This notebook follows one computed minibinder series against the RNA polymerase subunit sigma-70 of Thomasclavelia ramosa; the chain used may be only one domain of it. Sigma-70 proteins guide RNA polymerase to promoters.

Target sequence: MRIPKKNLTAEQSRIREDLENQLKYKGLDGKYFQDLVEDYIFLLVKKDTLQEDIDENGVRITTYNSKGLPIEKKNESYDLLLKYNQQMIKILEYLGIKPSENTVSGGSDDEL

The site is mostly helical. Its greasy part is lined by target residues L19, L23, Y40, Y78, L81, L82, I89, L92 and L95. Charges surround it: basic K26, K47, R60, K73, K74 and K83, and acidic D18, D55, E72, D79 and E93. V59 sits in a loop, next to a strand that begins near R60.

Starting binder sequence: MSFEEIIEELMEELDEIVEKLGNGDEDVFDKGMLDLFSGFDELQELLISNEGSDDFKEAAREFKDFMDEVVEKIEKAEKKYDELLKKEEK

Predicted complex (target, then binder):
Amino acid sequence: MRIPKKNLTAEQSRIREDLENQLKYKGLDGKYFQDLVEDYIFLLVKKDTLQEDIDENGVRITTYNSKGLPIEKKNESYDLLLKYNQQMIKILEYLGIKPSENTVSGGSDDEL
Amino acid sequence: MSFEEIIEELMEELDEIVEKLGNGDEDVFDKGMLDLFSGFDELQELLISNEGSDDFKEAAREFKDFMDEVVEKIEKAEKKYDELLKKEEK
Repeated sequence: MRIPKKNLTAEQSRIREDLENQLKYKGLDGKYFQDLVEDYIFLLVKKDTLQEDIDENGVRITTYNSKGLPIEKKNESYDLLLKYNQQMIKILEYLGIKPSENTVSGGSDDEL
Repeated sequence: MSFEEIIEELMEELDEIVEKLGNGDEDVFDKGMLDLFSGFDELQELLISNEGSDDFKEAAREFKDFMDEVVEKIEKAEKKYDELLKKEEK
């Protein structure tokens, strides 16, 4: 999935440019690597949104039981943020390996 | 600060706040998690900029191993914390 450049923050755009420059420096060009960068940026946008939610609402949120008493539960954004960070670094590791028909295996190792 | 030094600091902080969560100090753990998320951002930016490392592949592998361990420790700690809460509500 491709995120339009207009919808990226300045920091997200800088990160995208840095990744593209790293690929160019290493001679890793082509749609396969471009798709990995797009996946990383997609996750980055989502991660930043989850971070904003946690910054505003906290890692644990207060709800109320049937007696009107407060109880604490995990913010679902916290669980997702952990998983997004984990997946993003898997993409970075995969970008560190030049793909060939004989060596690439990381794209099928999807962790949900 | 170097890539490896940041990883070491974050792992030490993680171990400290995981212990706090296990002792019922979820506020301390939660605040520490915000710091850890910022540390993950810093490590990702360092890796992408290629600062302090000539071998992006090796640094990325170290970061992945670190993240896998972080997630495992956090999930175990949260599960244990949830079990303690259930026992106290009897």

This 90-residue binder is the first template. Its helices 2 and 3 make nearly all of the contacts. Structures and binding effects alike come from a structure prediction model's scoring of the interface; none is measured.

## Trial 1: F56→D + F63→W + I74→Y

The three substitutions all fall on helix 3 of the binder. The variant's predicted binding to the target underperforms the template by a wide margin, so the template stays. In the template, binder F56 packs against target K26, L92 and G96; D56 has no steady contact. W63 still reaches target I89, as F63 did. Y74 keeps target L82 and adds Y78 and a hydrogen bond to D79. Binder A60 and R61 both lose target E93. A likely reason is that a small, charged aspartate cannot replace phenylalanine's greasy contact, though the three changes are not separated.

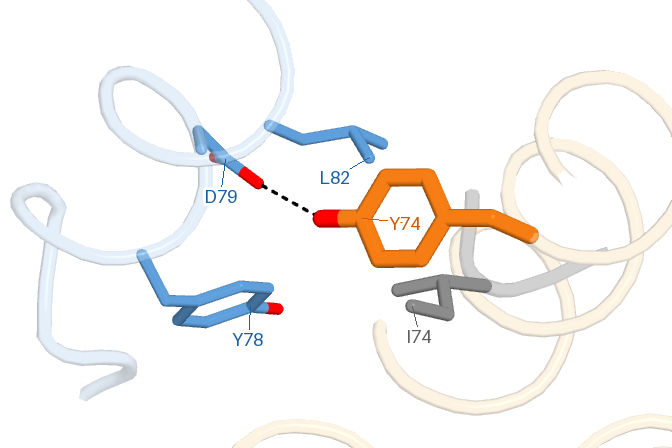
Close-up of I74→Y beside target residues Y78, D79 and L82, with the old side chain in gray, the new one in orange and the target's residues in blue. Dashes in these pictures mark polar contacts in a single prediction; some don't hold up in repeat predictions, and the text doesn't count them.

## Trial 2: F37→Q + F40→H

Both substitutions are on binder helix 2. Predicted effect on target engagement: greatly reduced relative to the template, which is kept. Binder F37 normally lies against target Y78, L81 and L82, and F40 against N85. With Q37 and H40 the model finds no placement it can trust, so no new contacts can be read. The loss probably reflects polar side chains replacing aromatic ones at a largely greasy surface; which change matters more is unknown.

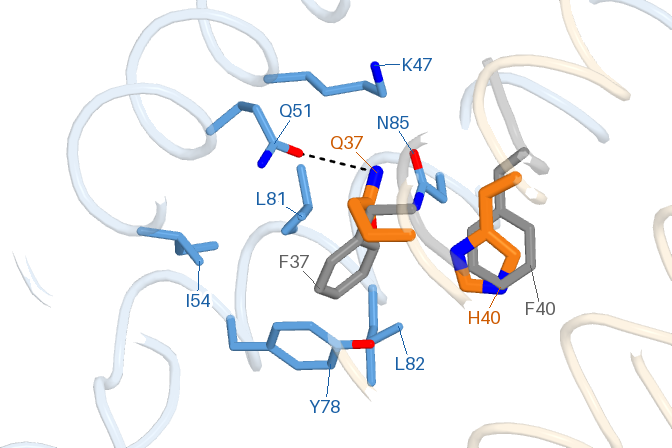
Close-up of F37→Q and F40→H with target residues K47, Q51, I54, Y78, L81, L82 and N85.

## Trial 3: D30→E + L34→V + F40→M

All three positions are on binder helix 2. For predicted binding to the target, the combination is strongly detrimental, and the template is unchanged. Binder D30 begins with a salt bridge to target R60; E30 lacks it and touches G58 and V59 instead. L34 has only loose contact with target Q51, I54, D55 and V59, and V34 has less. M40 still packs on target N85. The lost salt bridge may contribute, since glutamate keeps the charge but is longer than aspartate.

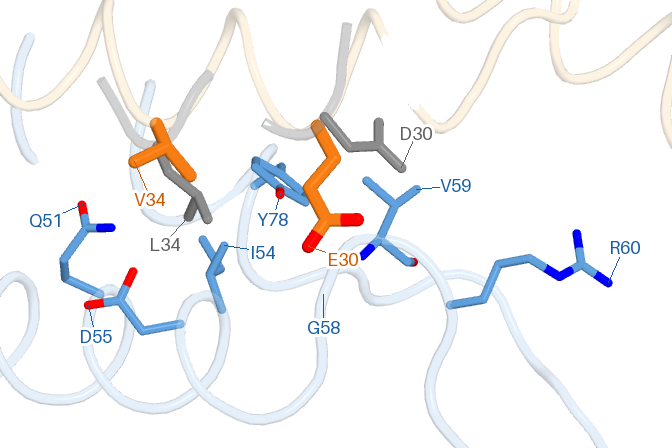
Close-up of D30→E and L34→V with target residues Q51, I54, D55, G58, V59, R60 and Y78.

## Trial 4: E26→R + D41→E + D68→N

The first two substitutions are on binder helix 2, the third on helix 3. The variant's predicted binding falls far below that of the template, which stays in place. Binder R26 now sits close to target R60, where E26 had packed without a charge clash. E41 gives up D41's salt bridge with target K47 and lies near D48, another acid. N68 keeps the hydrogen bond to target Q86. Like charges facing each other at two positions are a plausible cause.

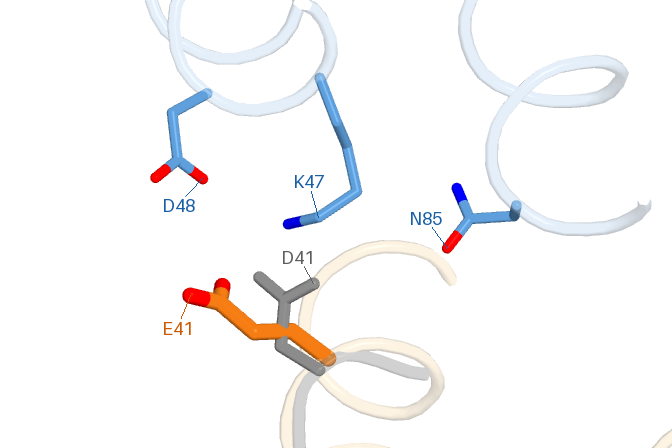
Close-up of D41→E with target residues K47, D48 and N85.

## Trial 5: L34→K + A59→E

Position 34 is on binder helix 2 and position 59 on helix 3. Predicted effect on target engagement: improved relative to the template. Both substitutions are carried forward in a new template. Binder K34 forms a salt bridge with target D55, where L34 had only loose contact. E59, like A59, has no steady target contact. Nearby, binder E26 gains a salt bridge with target R60 while D30 loses its own. Opposite charges at K34 and D55 offer a likely explanation, though A59→E is not tested alone.

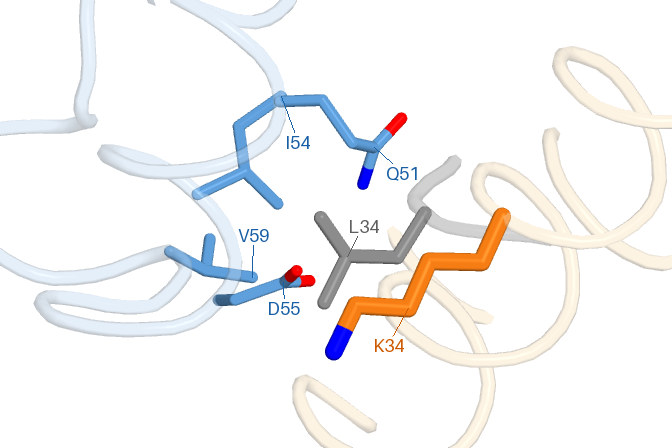
Close-up of L34→K with target residues Q51, I54, D55 and V59.

## Trial 6: S38→H + S49→E

Both serines are on binder helix 2, and neither touches the target steadily. For predicted binding, the pair is strongly detrimental, so the template from trial 5 stays. H38 packs on target Q51, but binder K34 loses its salt bridge with target D55. E49 makes no steady contact. Binder E26 also comes close to target E72, a like charge. The bulkier histidine may disturb its surroundings, so a new contact need not be a net gain.

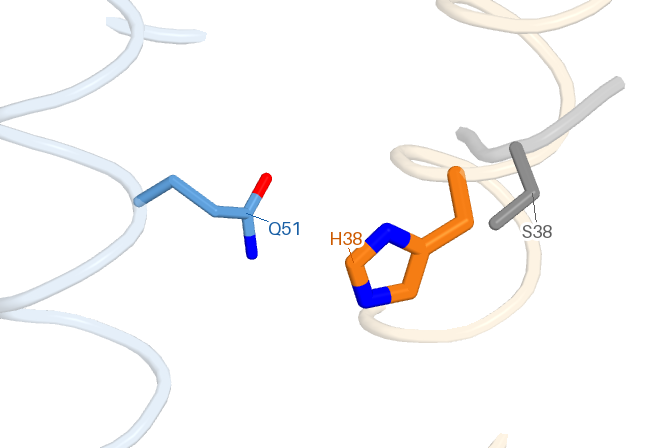
Close-up of S38→H with target residue Q51.

## Trial 7: S2→N + G52→S

Both substitutions are in binder loops. The variant's predicted binding parallels that of the template, which is retained. Neither new side chain has a steady target contact; G52 had only brushed target K26. Elsewhere, binder E51 loses its salt bridge with target K26 and K64 loses one with E93, while the backbone of binder N50 gains a hydrogen bond to target Q22. The contacts do not explain why these losses leave the prediction level.

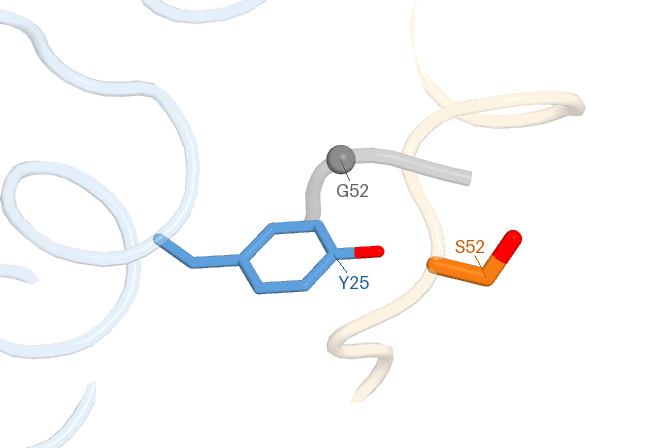
Close-up of G52→S near target residue Y25, with the old binder laid onto the new pose.

## Trial 8: F29→L + K34→R + E78→R

Positions 29 and 34 are on binder helix 2, position 78 on helix 3. Predicted effect on target engagement: greatly reduced relative to the template, which does not change. In that template, binder F29 packs on target V59 and Y78, K34 pairs with D55, and E78 lies against K74 but near the like-charged D79. The variant has no dependable pose, so its contacts are unknown. Loss of the aromatic ring at position 29 may matter, but the trial cannot single it out.

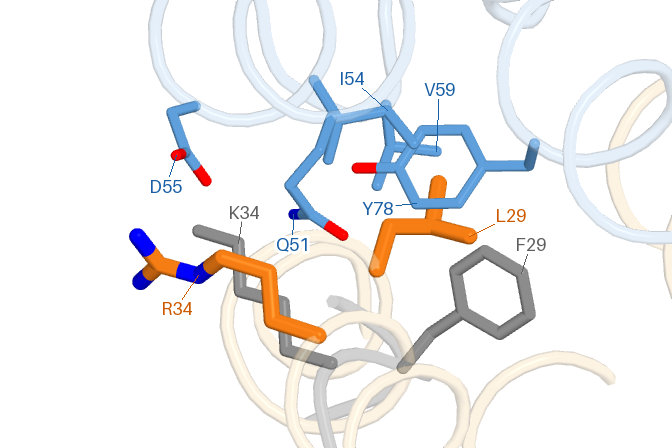
Close-up of K34→R and F29→L with target residues Q51, I54, D55, V59 and Y78, the variant being laid onto the earlier design's pose.

## Trial 9: N50→V + R61→A

Position 50 is on binder helix 2 and position 61 on helix 3. For predicted binding to the target, the pair is detrimental, and the template stays. Neither V50 nor N50 has a steady target contact, and both R61 and A61 only graze target E93. The visible changes lie elsewhere: binder M33 loses target L82, and E26 loses V59 and comes near the like-charged E72. Why the substitutions cause these shifts is not clear from the contacts.

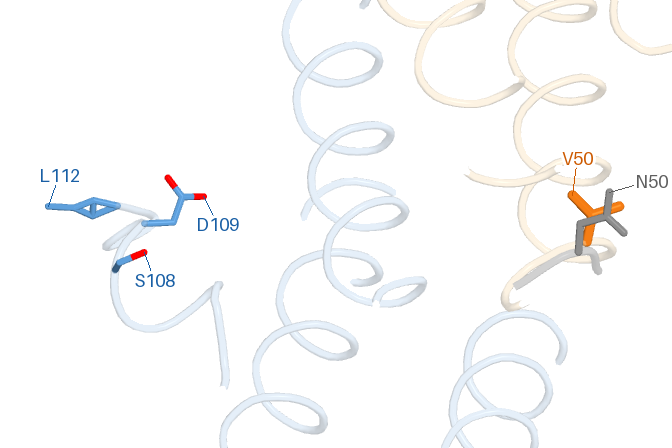
Close-up of N50→V with target residues S108, D109 and L112.

## Trial 10: F56→P + F63→Y + L85→P

All three substitutions are on binder helix 3. The variant's predicted binding underperforms the template by a wide margin, and nothing is carried forward. Binder F56 had packed on target E93 and G96, and L85 on E72 and K73; both prolines lose steady contact. Y63 still packs on target I89. The whole pose shifts, and binder K34 loses its salt bridge with target D55. Proline disfavors helices, so two of them in helix 3 probably disturb the binder itself.

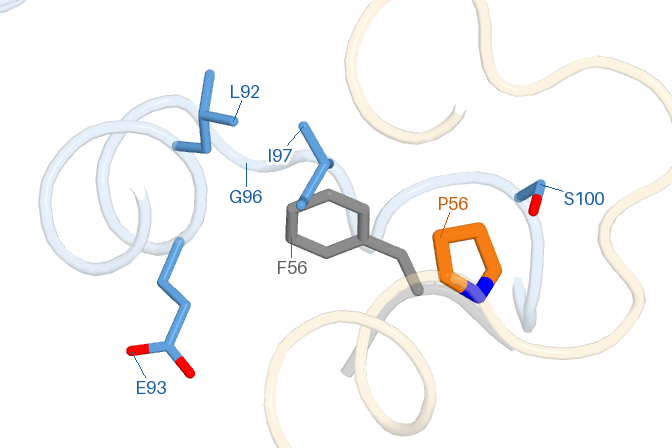
Close-up of F56→P with target residues L92, E93, G96, I97 and S100.

## Trial 11: F37→K + E51→D + K64→P

These positions lie on binder helix 2, in the following loop and on helix 3. Predicted effect on target engagement: greatly reduced relative to the template, which remains. Binder F37 had packed on target Y78, L81 and L82; E51 had paired with K26, and K64 with E93. No reliable pose emerges for the variant. A charged lysine in place of F37 is a poor match for greasy neighbors, but the proline in helix 3 could also be responsible.

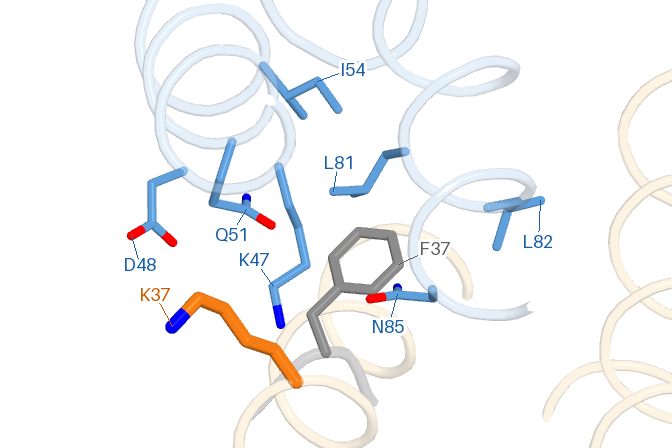
Close-up of F37→K with target residues K47, D48, Q51, I54, L81, L82 and N85.

## Trial 12: L46→V + R61→K + L85→M

Position 46 is on binder helix 2, the other two on helix 3. For predicted binding, the combination is strongly detrimental, and the template holds. Binder L85 had packed on target E72 and K73, while M85 has no steady contact. L46 and V46 both lack one, and K61 loses even R61's faint touch on target E93. Binder F29 also loses target Y78. The loss of leucine's contact at position 85 may contribute, but the contacts alone do not account for so large a drop.

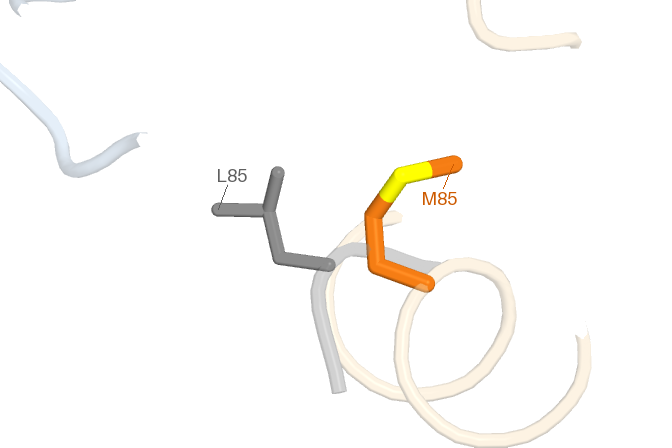
Close-up of L85→M, with the old binder laid onto the new pose and no target residue close enough to be drawn.

## Trial 13: E26→F + E89→I

Position 26 is on binder helix 2, position 89 near the end of helix 3. The variant's predicted binding underperforms the template, which is kept. F26 still packs on target R60 but cannot form E26's salt bridge with it. E89 had packed on target I71 and formed a hydrogen bond to the backbone of E72; I89 has no steady contact. Replacing two acids with greasy side chains removes both polar links, a reasonable explanation for the decline.

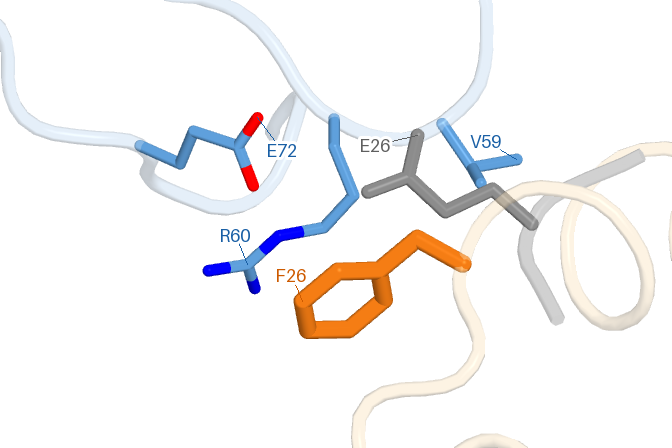
Close-up of E26→F with target residues V59, R60 and E72.

## Trial 14: D55→R + I74→P

Both substitutions are on binder helix 3. Predicted effect on target engagement: greatly reduced relative to the template, which is unchanged. Binder I74 had packed on target L82; P74 only grazes Y78. Neither D55 nor R55 has a steady target contact. At a distance, binder E26 loses its salt bridge with target R60 and approaches E72. Proline in the middle of a helix is the likelier source of trouble, although D55→R is not tested separately.

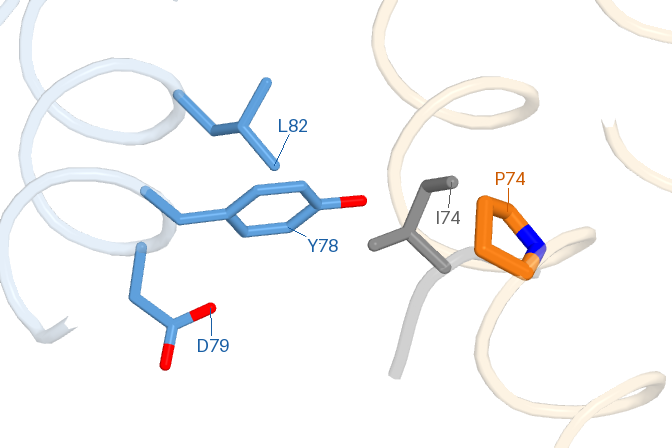
Close-up of I74→P with target residues Y78, D79 and L82.

## Trial 15: Q44→N + K64→A

Position 44 is on binder helix 2 and position 64 on helix 3. For predicted binding to the target, the pair is neutral, so the template stays. Binder Q44 had hydrogen bonds to target Y40 and N85 and packed on M88 and L92; the shorter N44 keeps only the bond to Y40. A64 gives up K64's salt bridge with target E93 but packs on I89. That greasy contact may offset part of the loss.

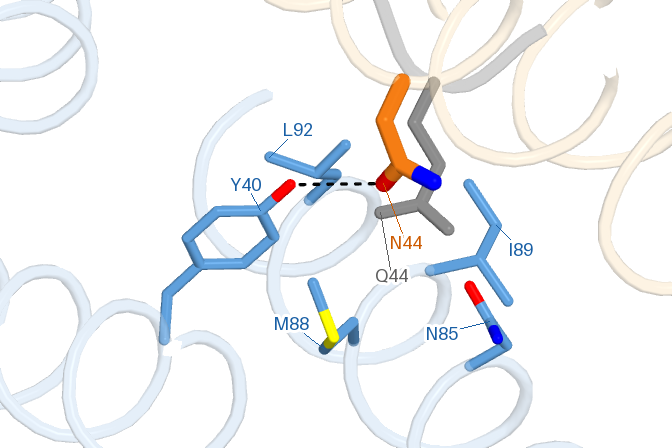
Close-up of Q44→N with target residues Y40, N85, M88, I89 and L92.

## Trial 16: M33→W + I48→H + E51→Y

The first two positions are on binder helix 2, the third in the loop after it. The variant's predicted binding falls far short of the template, which is retained. W33 keeps M33's contacts with target Y78 and L82. H48 loses target L19 and L92, though it packs on I15 and bonds to Y40. Y51 trades E51's salt bridge with target K26 for packing on Q22, L23 and L95. Polar histidine is probably a poor substitute for isoleucine among greasy residues, but its effect is not isolated.

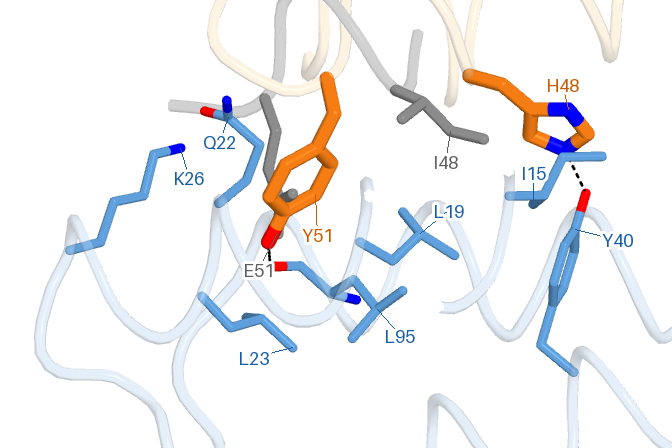
Close-up of E51→Y and I48→H with target residues I15, L19, Q22, L23, K26, Y40 and L95.

## Trial 17: F29→M + D41→E + E78→R

Positions 29 and 41 are on binder helix 2, position 78 on helix 3. Predicted effect on target engagement: greatly reduced relative to the template, which stays. There, binder F29 packs on target V59 and Y78, D41 pairs with K47, and E78 lies against K74. The variant has no trustworthy pose. Arginine at position 78 would bring positive charge toward target K74, a possible cause, but the loss of F29 is just as open to blame.

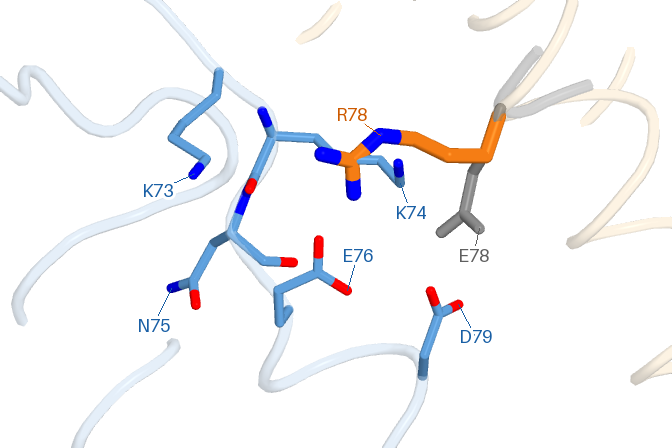
Close-up of E78→R with target residues K73, K74, N75, E76 and D79, the variant being laid onto the earlier design's pose.

## Trial 18: D41→S + E51→L + E78→S

These positions lie on binder helix 2, in the following loop and on helix 3. For predicted binding to the target, the combination is beneficial; all three substitutions enter the template. S41 only grazes target K47, so D41's salt bridge is gone. L51 gives up E51's salt bridge with target K26 but packs on Q22, L23 and L95, and its backbone bonds to K26. S78 keeps contact with target K74, adds a hydrogen bond to it, and removes a negative charge from beside D79. Leucine's fit with greasy L23 and L95 is a likely contributor, not a proven one.

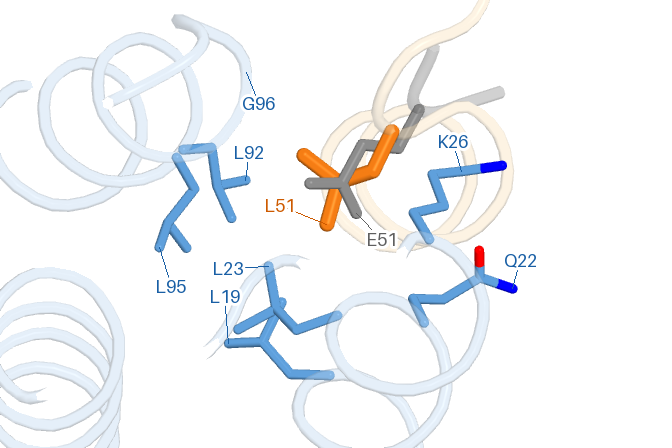
Close-up of E51→L with target residues L19, Q22, L23, K26, L92, L95 and G96.

## Final design

The last template is the best of the series and is predicted to bind better than the starting design. It carries L34→K, A59→E, D41→S, E51→L and E78→S.

Final binder sequence: MSFEEIIEELMEELDEIVEKLGNGDEDVFDKGMKDLFSGFSELQELLISNLGSDDFKEEAREFKDFMDEVVEKIEKASKKYDELLKKEEK

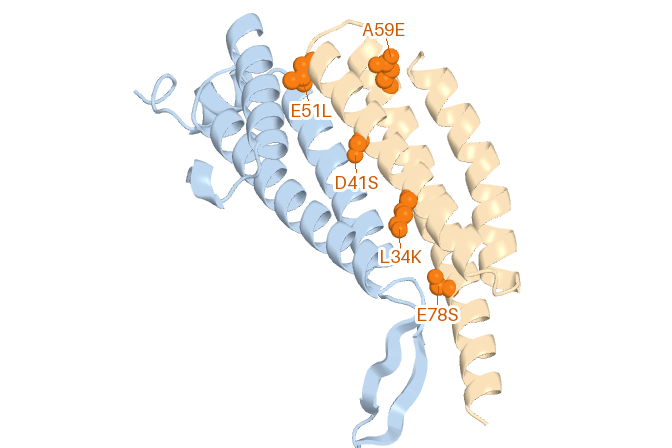
The whole final complex, with the target in pale blue, the binder in pale orange and the side chains that differ from the start as orange spheres.

## What this target wants from a binder

The predictions favor a greasy core carried by two binder helices. On helix 2, F29, F37 and F40 face target V59, Y78, L81, L82 and N85, with I48 against L19, Y40 and L92. On helix 3, F56, F63 and I74 face L92, I89 and L82. Polar or charged replacements at positions 37, 48 and 56 appear only in variants that fare far worse, always alongside other changes. Position 63 seems more tolerant in its contacts, since tryptophan and tyrosine both keep target I89.

Around that core, charge should complement the target. Acidic E26 suits target R60: arginine and phenylalanine there both accompany losses. Lysine at position 34 suits D55, and it arrives with a gain. Not every salt bridge appears essential, however. Those from binder K64 to target E93 and from D41 to K47 disappear in variants that hold level or improve. At position 51, leucine against L23 and L95 is favored, though its credit is shared; tyrosine makes similar contacts in a variant that fails with other changes. At position 78, small, polar serine belongs to the best design, while arginine appears twice in variants without a dependable pose.

The clearest caution concerns proline within helix 3: every variant containing one is predicted to be far worse. Like charges placed against target R60 or D48 are also best avoided. Because every trial combines substitutions, these remain predicted preferences, and single changes would be needed to assign each effect.